Tuning an antibody Fv against a bacterial MaoC-like protein

A phenylalanine, set in a loop between a glycine and a proline, is the most distinctive residue of this site on a bacterial MaoC-like domain-containing protein. All structures and binding outcomes here come from computed models and their scores, and none has been measured.

Target: MGRYFEEFNTGDVIESPSRVVTAEDIDTFVRLTGDNNRLHTDDAFAQSQGFPRRIAHGALVLSVATGLAWQTGILEDTTRAFRGITDWKFTLPVHPGDAIRIRGTITELKAYPRMKSGAVSIGLTVLNDAGQIVCTGSLNMLMAMRPAV

Starting Fv: VH: EVQLVESGGGLVQPGGSLRLSCVASGLNFEKSLMSWVRQAPGKGLEWVSAITIASGYTYYSDSVKGRFTISRDSSMNTLYLQMDSLRVEDTAVYFCARVATYEDGVGSDGDNPILYWGQGTLVTVSS VL: QSVVTQPPSVSAAPGQKVTISCSGGSFNFGFRGVSWYQQLPGTAPKLLIYDDNKRLSGIPDRFSGSKSGTSATLDITGLQTGDEADYYCGTFDGISYRHVFGGGTKLTVL

Modelled complex:
């Protein structure tokens, strides 16, 4: 069971397991989205642009990060809505075979008692396995309040 | 306490080879972006090479590409720089460097400064 | 290769302020964090400032950094004789995984 709104505190830290981003993940994302940019599909082209190999889509990294946030367990069965994302910045490339994980910090809480819900902002830092930041941003969630007794 | 201790510098003739070592302690070496930075006598800092984590992508400045090889042995917490086909222009103090991580509290905004430096080892290339 | 430009030297009397500039040229500092390093004579560099204006723990607040457009500055106030050193700005290029340094500025305290 995930956390109800009342169980979040500003400054709480959450951490995910690591997940390897594979070449197959990238190929699947190309097929799913149609984003055929050669930076994602062609090692030789990426090398001509100064990368050692092709890179994952920024949007794939974002999508994996949201899955990692779910894997922390705090959102299970208590999420009312994923309201949005803010200030996402992509700072380092992710190559096939790189592992990523997230560290989340609860940055803002706002109660909506009439809706039996509360808004929770989660500041995410996405880290590679060398501890370098690959992207940052906020997940803005609407979480259920505890059921009345 | 973090320490980086370089060794292997010395006098070598042009065309010769030398291998530098850097033993790291007090940090998670296998999860570190490591680098070599050099400084010729009376000159500024020049980045030489970097190696990422255990999967090991390597990067080189244009001035050393094809002649130098960066590597590491995580079981020994040791970074290496194999320098082949040495030139007089390679004369410098060589610093072992470790880039800041998020866990250091320095990389939290996506900046990647060099946080830890060794004291350097002198390489002199002279006939 | 990319050029990051610093004045070769600056000087001032003890207690005064100096400003050391850093211009990125082909590196757009607006998209990259700027770091500042101090190198005392005969020693390794040490990090002072990262992400434009953040001081490393233990660095006195008389050291401060800022960035505007393609320029960055390091300000040192209350100048002390122990501040005599070479100062380097630097940045990290995430594409090539290289650090790029300015040419260095020698600070003399008179």
């Amino acid at each position: 069971m995930g956390r109800y709104f009342e169980e979040f505190n500003t400054g709480d830290v959450i951490e995910s397991p690591s997940r390897v981003v594979t070449a197959e993940d990238i190929d699947t994302f190309v097929r799913l989205t149609g984003d055929n940019n050669r930076l994602h599909t062609d090692d030789a082209f990426a090398q001509s642009q100064g990368f050692p190999r092709r890179i994952a889509h920024g949007a794939l990294v974002l999508s994996v990060a949201t899955g990692l946030a779910w894997q922390t367990g705090i959102l299970e069965d208590t999420t009312r809505a994923f309201r949005g994302i803010t200030d996402w910045k992509f700072t380092l490339p992710v190559h096939p075979g790189d592992a990523i994980r997230i560290r989340g910090t609860i940055t803002e809480l706002k109660a909506y008692p009439r809706m039996k819900s509360g808004a929770v902002s989660i500041g995410l830092t996405v880290l590679n396995d060398a501890g370098q930041i690959v992207c940052t941003g906020s997940l803005n969630m609407l979480m259920a309040m505890r059921p009345a007794v | 306490e973090v320490q980086l201790v370089e060794s292997g510098g010395g006098l070598v003739q042009p065309g010769g080879s030398l291998r530098l070592s850097c033993v790291a302690s007090g940090l998670n070496f296998e999860k570190s972006l490591m680098s070599w930075v050099r400084q010729a006598p009376g000159k500024g800092l020049e980045w030489v090479s970097a190696i990422t984590i255990a999967s090991g992508y390597t990067y080189y400045s244009d001035s050393v590409k094809g002649r130098f090889t960066i590597s590491r042995d995580s079981s020994m917490n040791t970074l290496y720089l194999q320098m082949d086909s040495l030139r007089v222009e390679d004369t410098a103090v060589y610093f072992c460097a470790r880039v800041a991580t998020y866990e250091d509290g320095v990389g939290s905004d996506g900046d990647n400064p060099i946080l830890y430096w060794g004291q350097g080892t002198l390489v002199t290339v002279s006939s | 290769q990319s050029v990051v430009t610093q004045p070769p030297s600056v000087s001032a009397a003890p207690g005064q302020k100096v400003t050391i500039s850093c211009s990125g040229g082909s590196f757009n500092f607006g998209f990259r964090g700027v770091s500042w390093y101090q190198q005392l004579p005969g020693t390794a560099p040490k990090l002072l400032i990262y992400d434009d204006n953040k001081r490393l723990s233990g660095i006195p607040d008389r050291f401060s950094g800022s960035k505007s457009g393609t320029s960055a500055t390091l300000d040192i106030t209350g100048l002390q004789t122990g501040d005599e050193a070479d100062y380097y700005c630097g940045t990290f290029d995430g594409i090539s995984y290289r650090h790029v340094f300015g040419g260095g500025t020698k600070l003399t305290v008179l």

Numbering runs sequentially along each chain, not by an antibody scheme. Binder residues are labelled heavy or light. Each candidate is compared with the baseline, the best design so far, which at first is the starting Fv, a design with no reliably predicted binding pose.

The first candidate, light p.Ile95Leu in CDR-L3, is about level with the baseline by the score and is not kept. Neither version docks convincingly, so this swap of hydrophobic isomers reveals little.

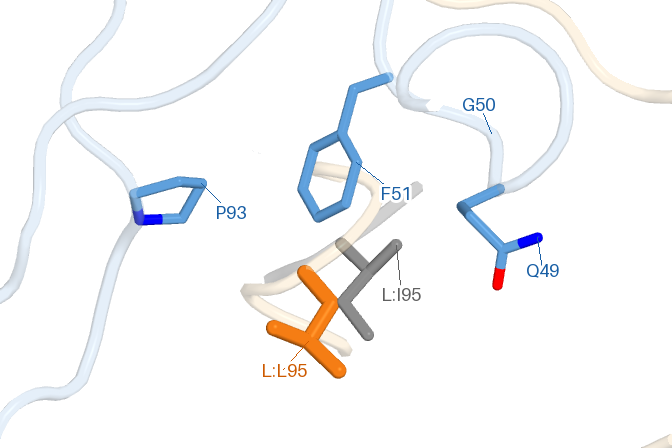
Light p.Ile95Leu near target Gly50 and Phe51, with the old side chain gray, the new one orange and target residues blue. Only one of the repeated predictions is pictured each time, with dashes for its possible hydrogen bonds; the discussion ignores those that don't recur across predictions.

Heavy p.Val99Tyr and p.Ala100Tyr, together with light p.Gly94Tyr, are inferior by the score. Tyrosines often serve antibody interfaces well, but adding these to CDR-H3 and CDR-L3 yields no dependable pose, and thus no contacts to explain the drop.

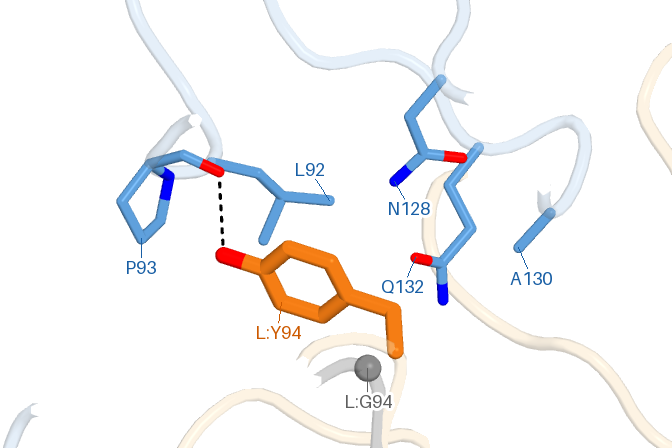
Light p.Gly94Tyr with target Leu92, Pro93 and Gln132.

Heavy p.Tyr102Gln also scores as inferior. It trades an aromatic ring in CDR-H3 for a flexible amide, but with the docking still uncertain, no particular interaction can be blamed.

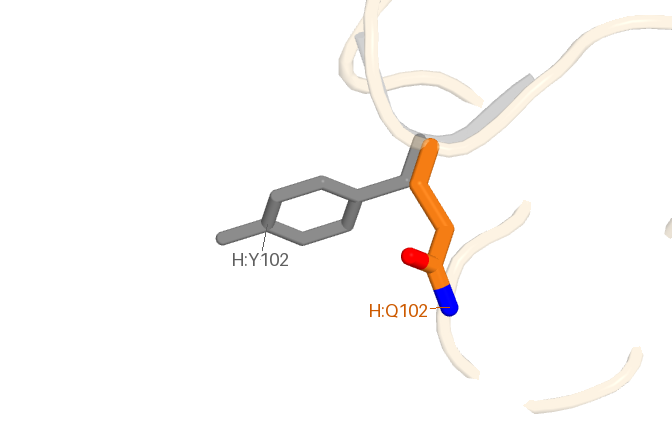
Heavy p.Tyr102Gln, with no target residue close enough to be drawn.

Light p.Arg32Gln, in CDR-L1, is far superior by the score and becomes the baseline. A credible pose now appears, with the glutamine just brushing target Thr91 and Leu92. A shorter, neutral side chain may suit this uncharged spot better than arginine, though such faint contact hardly explains so large a gain.

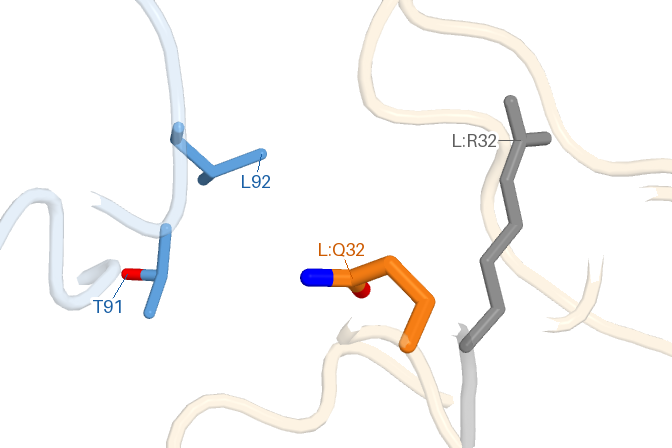
Light p.Arg32Gln beside target Thr91 and Leu92.

By the score, heavy p.Thr101Ser in CDR-H3 is inferior. Both residues rest against target Gly131, so the lost methyl group changes little locally. Elsewhere, heavy Leu33 and Ile53 gain packing, but heavy Ala54 loses it on target Asp129, heavy Tyr57 loses it on target Gly97, and heavy Asn112 gives up its hydrogen bond to target Gln132. The exchange appears unfavorable in this background.

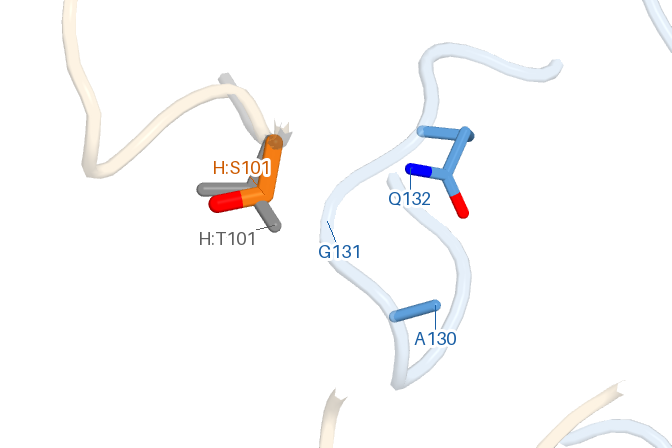
Heavy p.Thr101Ser beside target Ala130, Gly131 and Gln132.

Combining heavy p.Ser32Asn with light p.Phe92Gln and p.Ile95Arg gives an inferior score. Heavy position 32 stays at the fringe. Light Gln92 hydrogen-bonds to target Gln132, which the phenylalanine only grazed, while heavy Asn112 and light Tyr97 lose their bonds to it, although the tyrosine gains packing there. Light Arg95 bonds to the backbone of target Gln49 and still lies against Phe51, but lacks the isoleucine's packing on Gly50. The new polar contacts may simply fail to repay those lost.

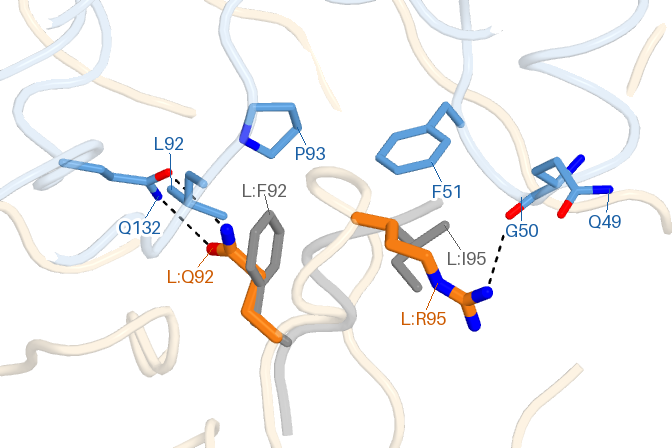
Light p.Ile95Arg and p.Phe92Gln with target Gln49, Phe51 and Gln132.

Heavy p.Glu30Pro and p.Leu33Tyr with light p.Phe92Leu make a candidate that is far inferior by the score. The old residues only skim the target, at Asp129, Ala130, Gln132 and Leu92, yet the pose becomes unreliable. Proline's rigidity or tyrosine's bulk could distort CDR-H1, but the replacements cannot be judged separately.

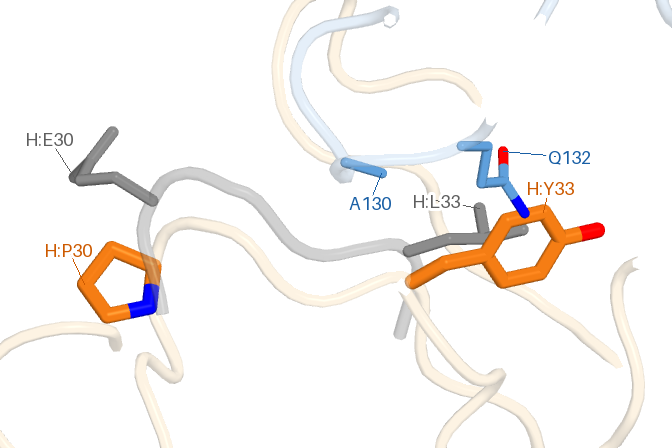
Heavy p.Leu33Tyr and p.Glu30Pro with target Ala130 and Gln132.

Heavy p.Leu33Val, light p.Ile95Leu and light p.Ser96Thr together score as far inferior, again without a trustworthy pose. Light Ile95 packs against target Gly50 and Phe51 in the baseline, while the other two positions make only glancing contact. All are conservative changes, which suggests that side-chain shape matters at one or more of them.

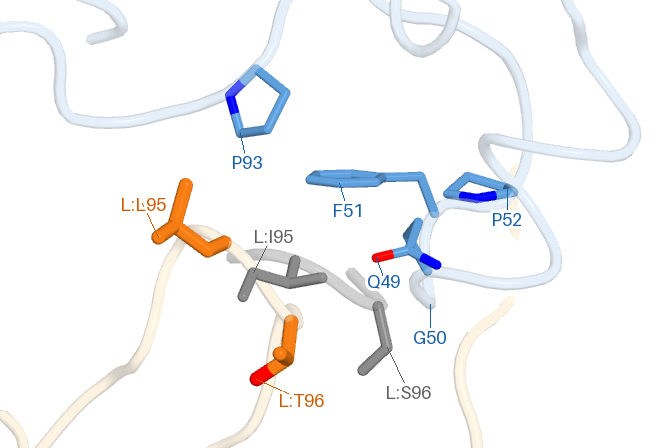
Light p.Ile95Leu and p.Ser96Thr near target Gly50, Phe51 and Pro52.

The score ranks heavy p.Lys31Arg and p.Tyr102His plus light p.Ile95Val as inferior. Heavy Tyr102 hydrogen-bonds to target Arg103 and lies across Arg103, Thr125, Leu127 and Ile133. The smaller histidine keeps only the Leu127 packing and a backbone-to-backbone bond with target Gly131. Heavy Arg31, where lysine was peripheral, presses a positive charge against target Arg101. Either change could hurt, whereas light Val95 retains the contacts with target Gly50 and Phe51.

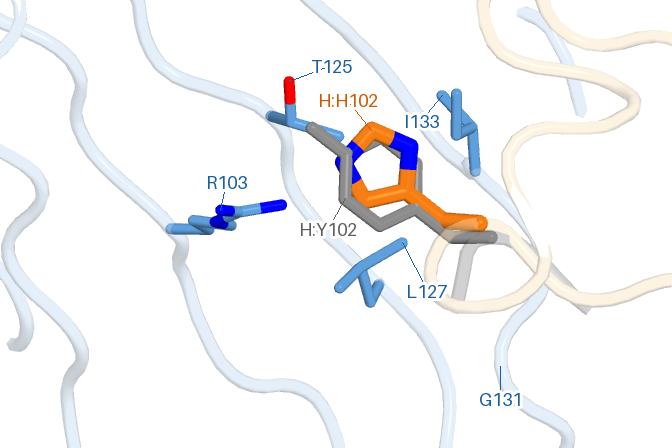
Heavy p.Tyr102His with target Arg103, Thr125, Leu127 and Ile133.

Heavy p.Leu33Phe and p.Tyr102Ser, joined by light p.Phe31Tyr, are far inferior by the score. The model no longer places the Fv with confidence. Serine cannot cover the strand surface that heavy Tyr102 spans, making it a plausible culprit. However, heavy position 33 also grows, and the light ring that packed on target Thr91 gains a hydroxyl.

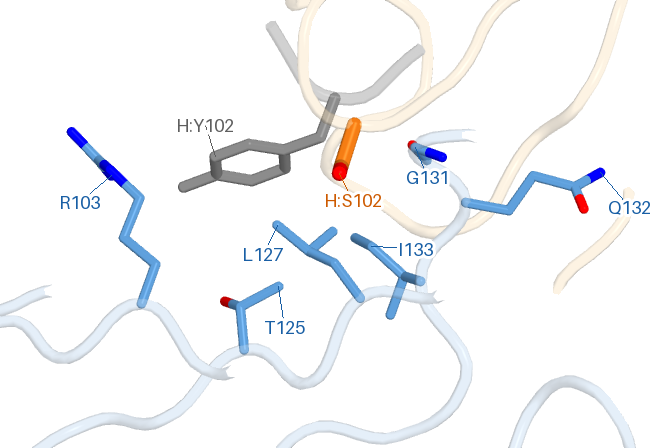
Heavy p.Tyr102Ser, laid onto the earlier pose, with target Arg103, Leu127 and Ile133.

Light p.Gly94Ala earns a superior score and is carried forward. Glycine grazes target Leu92 and Pro93, and alanine extends that faint contact to Thr91. The methyl may fill a little space or steady CDR-L3 by restricting its backbone.

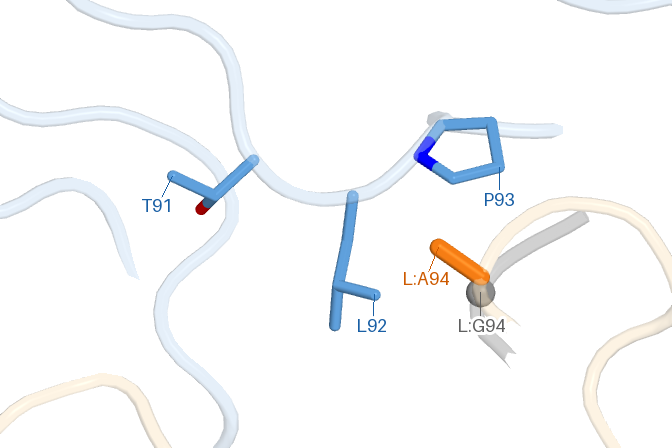
Light p.Gly94Ala beside target Thr91, Leu92 and Pro93.

With heavy p.Thr52Ile, heavy p.Thr101Ser and light p.Ser96Gly, the candidate is superior by the score, and all three enter the baseline. In CDR-H2, the slight contact of heavy position 52 moves from target Asp129 and Ala130 to Asp98. Heavy Ser101 still sits on target Gly131, light Gly96 still skims target Gly50 and Pro52, and light Tyr97 gains packing on target Gln132. These small shifts do not identify a cause. Since the serine was inferior on its own earlier, it may depend on its new context or merely be carried along.

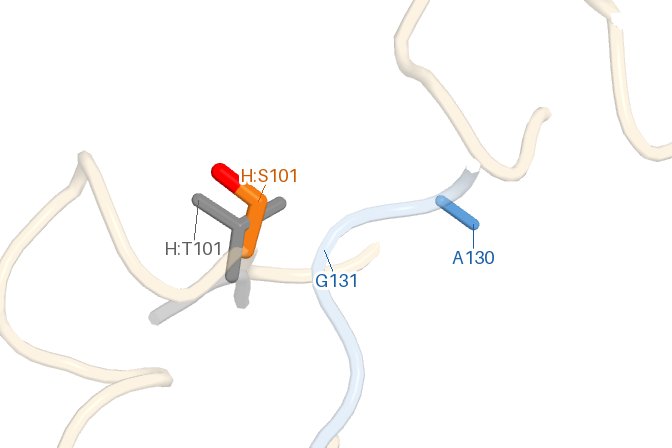
Heavy p.Thr101Ser beside target Ala130 and Gly131.

Heavy p.Lys31Tyr alongside light p.Ala94Gly and p.Ile95Gly comes out far inferior by the score. Heavy position 31 remains marginal, light position 94 reverses its earlier gain, and light Gly95 has no side chain to pack on target Gly50 and Phe51. Light Tyr97 leaves target Gln132 to bond with Asn128 and the Pro93 backbone, and heavy Tyr59 loses its bond to target Arg53. Adjacent glycines probably loosen CDR-L3 as well as removing hydrophobic contact.

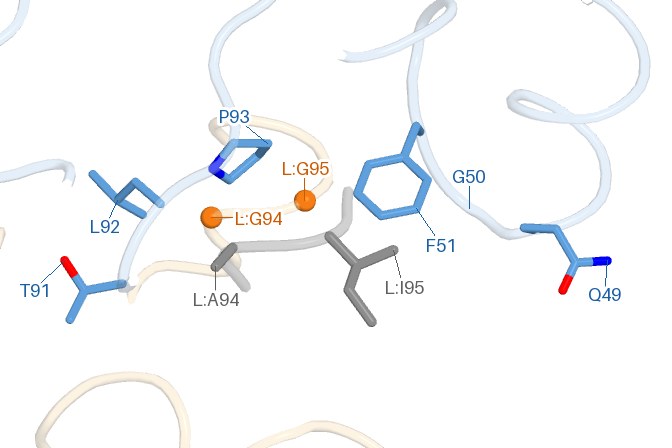
Light p.Ile95Gly and p.Ala94Gly with target Gly50, Phe51 and Pro93.

Heavy p.Ile52Gly is inferior by the score. Isoleucine only brushes target Asp98, and glycine makes no lasting contact, but the neighbors shift too. Heavy Ile53 gains packing on target Asp129 and Ala130, and heavy Ala54 swaps its packing on Asp129 for a backbone hydrogen bond. Heavy Tyr57 loses both its bond to the target Pro96 backbone and its packing on Gly97. The isoleucine may therefore act mainly by supporting CDR-H2.

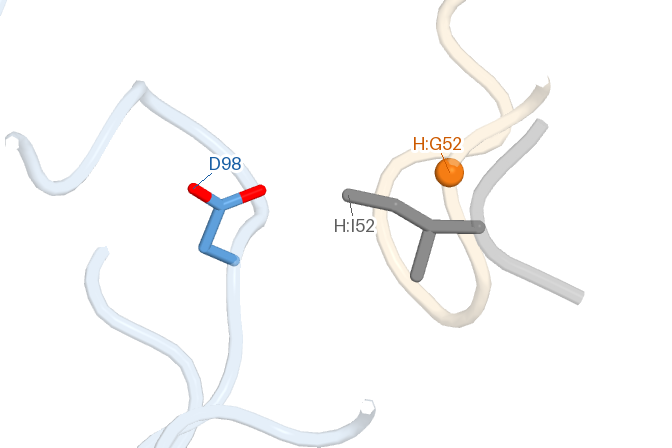
Heavy p.Ile52Gly near target Asp98.

The best design overall carries heavy p.Thr52Ile and p.Thr101Ser with light p.Arg32Gln, p.Gly94Ala and p.Ser96Gly. It is far superior to the start by the score, and its interface is confidently predicted.

Final Fv: VH: EVQLVESGGGLVQPGGSLRLSCVASGLNFEKSLMSWVRQAPGKGLEWVSAIIIASGYTYYSDSVKGRFTISRDSSMNTLYLQMDSLRVEDTAVYFCARVASYEDGVGSDGDNPILYWGQGTLVTVSS VL: QSVVTQPPSVSAAPGQKVTISCSGGSFNFGFQGVSWYQQLPGTAPKLLIYDDNKRLSGIPDRFSGSKSGTSATLDITGLQTGDEADYYCGTFDAIGYRHVFGGGTKLTVL

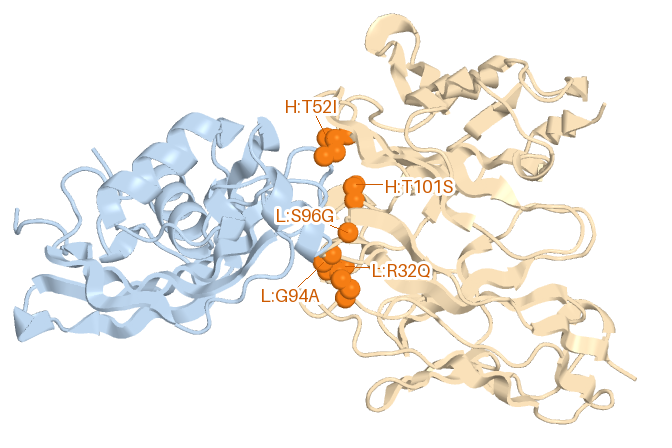
The final complex, with the target pale blue, the binder pale orange and side chains that differ from the start as orange spheres.

For this target, the predictions favor a large aromatic with a hydrogen-bonding tip at heavy 102, covering target Arg103, Thr125, Leu127 and Ile133, and a branched hydrophobic residue at light 95 against target Gly50 and Phe51. They favor neutral glutamine at light 32, which bonds to the target Thr91 backbone in the final model, alanine over glycine at light 94, and isoleucine over glycine at heavy 52.

Other modelled contacts look worth preserving, though none is tested alone. Heavy Glu103 forms a salt bridge with target Arg101, heavy Asn112 and light Tyr97 hydrogen-bond to target Gln132, and light Phe92 packs on target Leu92. Heavy Tyr57 and Tyr59 cover target Pro52, Arg53, Pro96 and Gly97, while heavy Ala54 and Ser101 rest on target Asp129 and Gly131.

The predictions argue against arginine at light 32 and, less firmly because those replacements come in groups, against shrinking heavy Tyr102, stripping the side chain from light Ile95, altering heavy Leu33, or pushing positive charge toward target Arg101.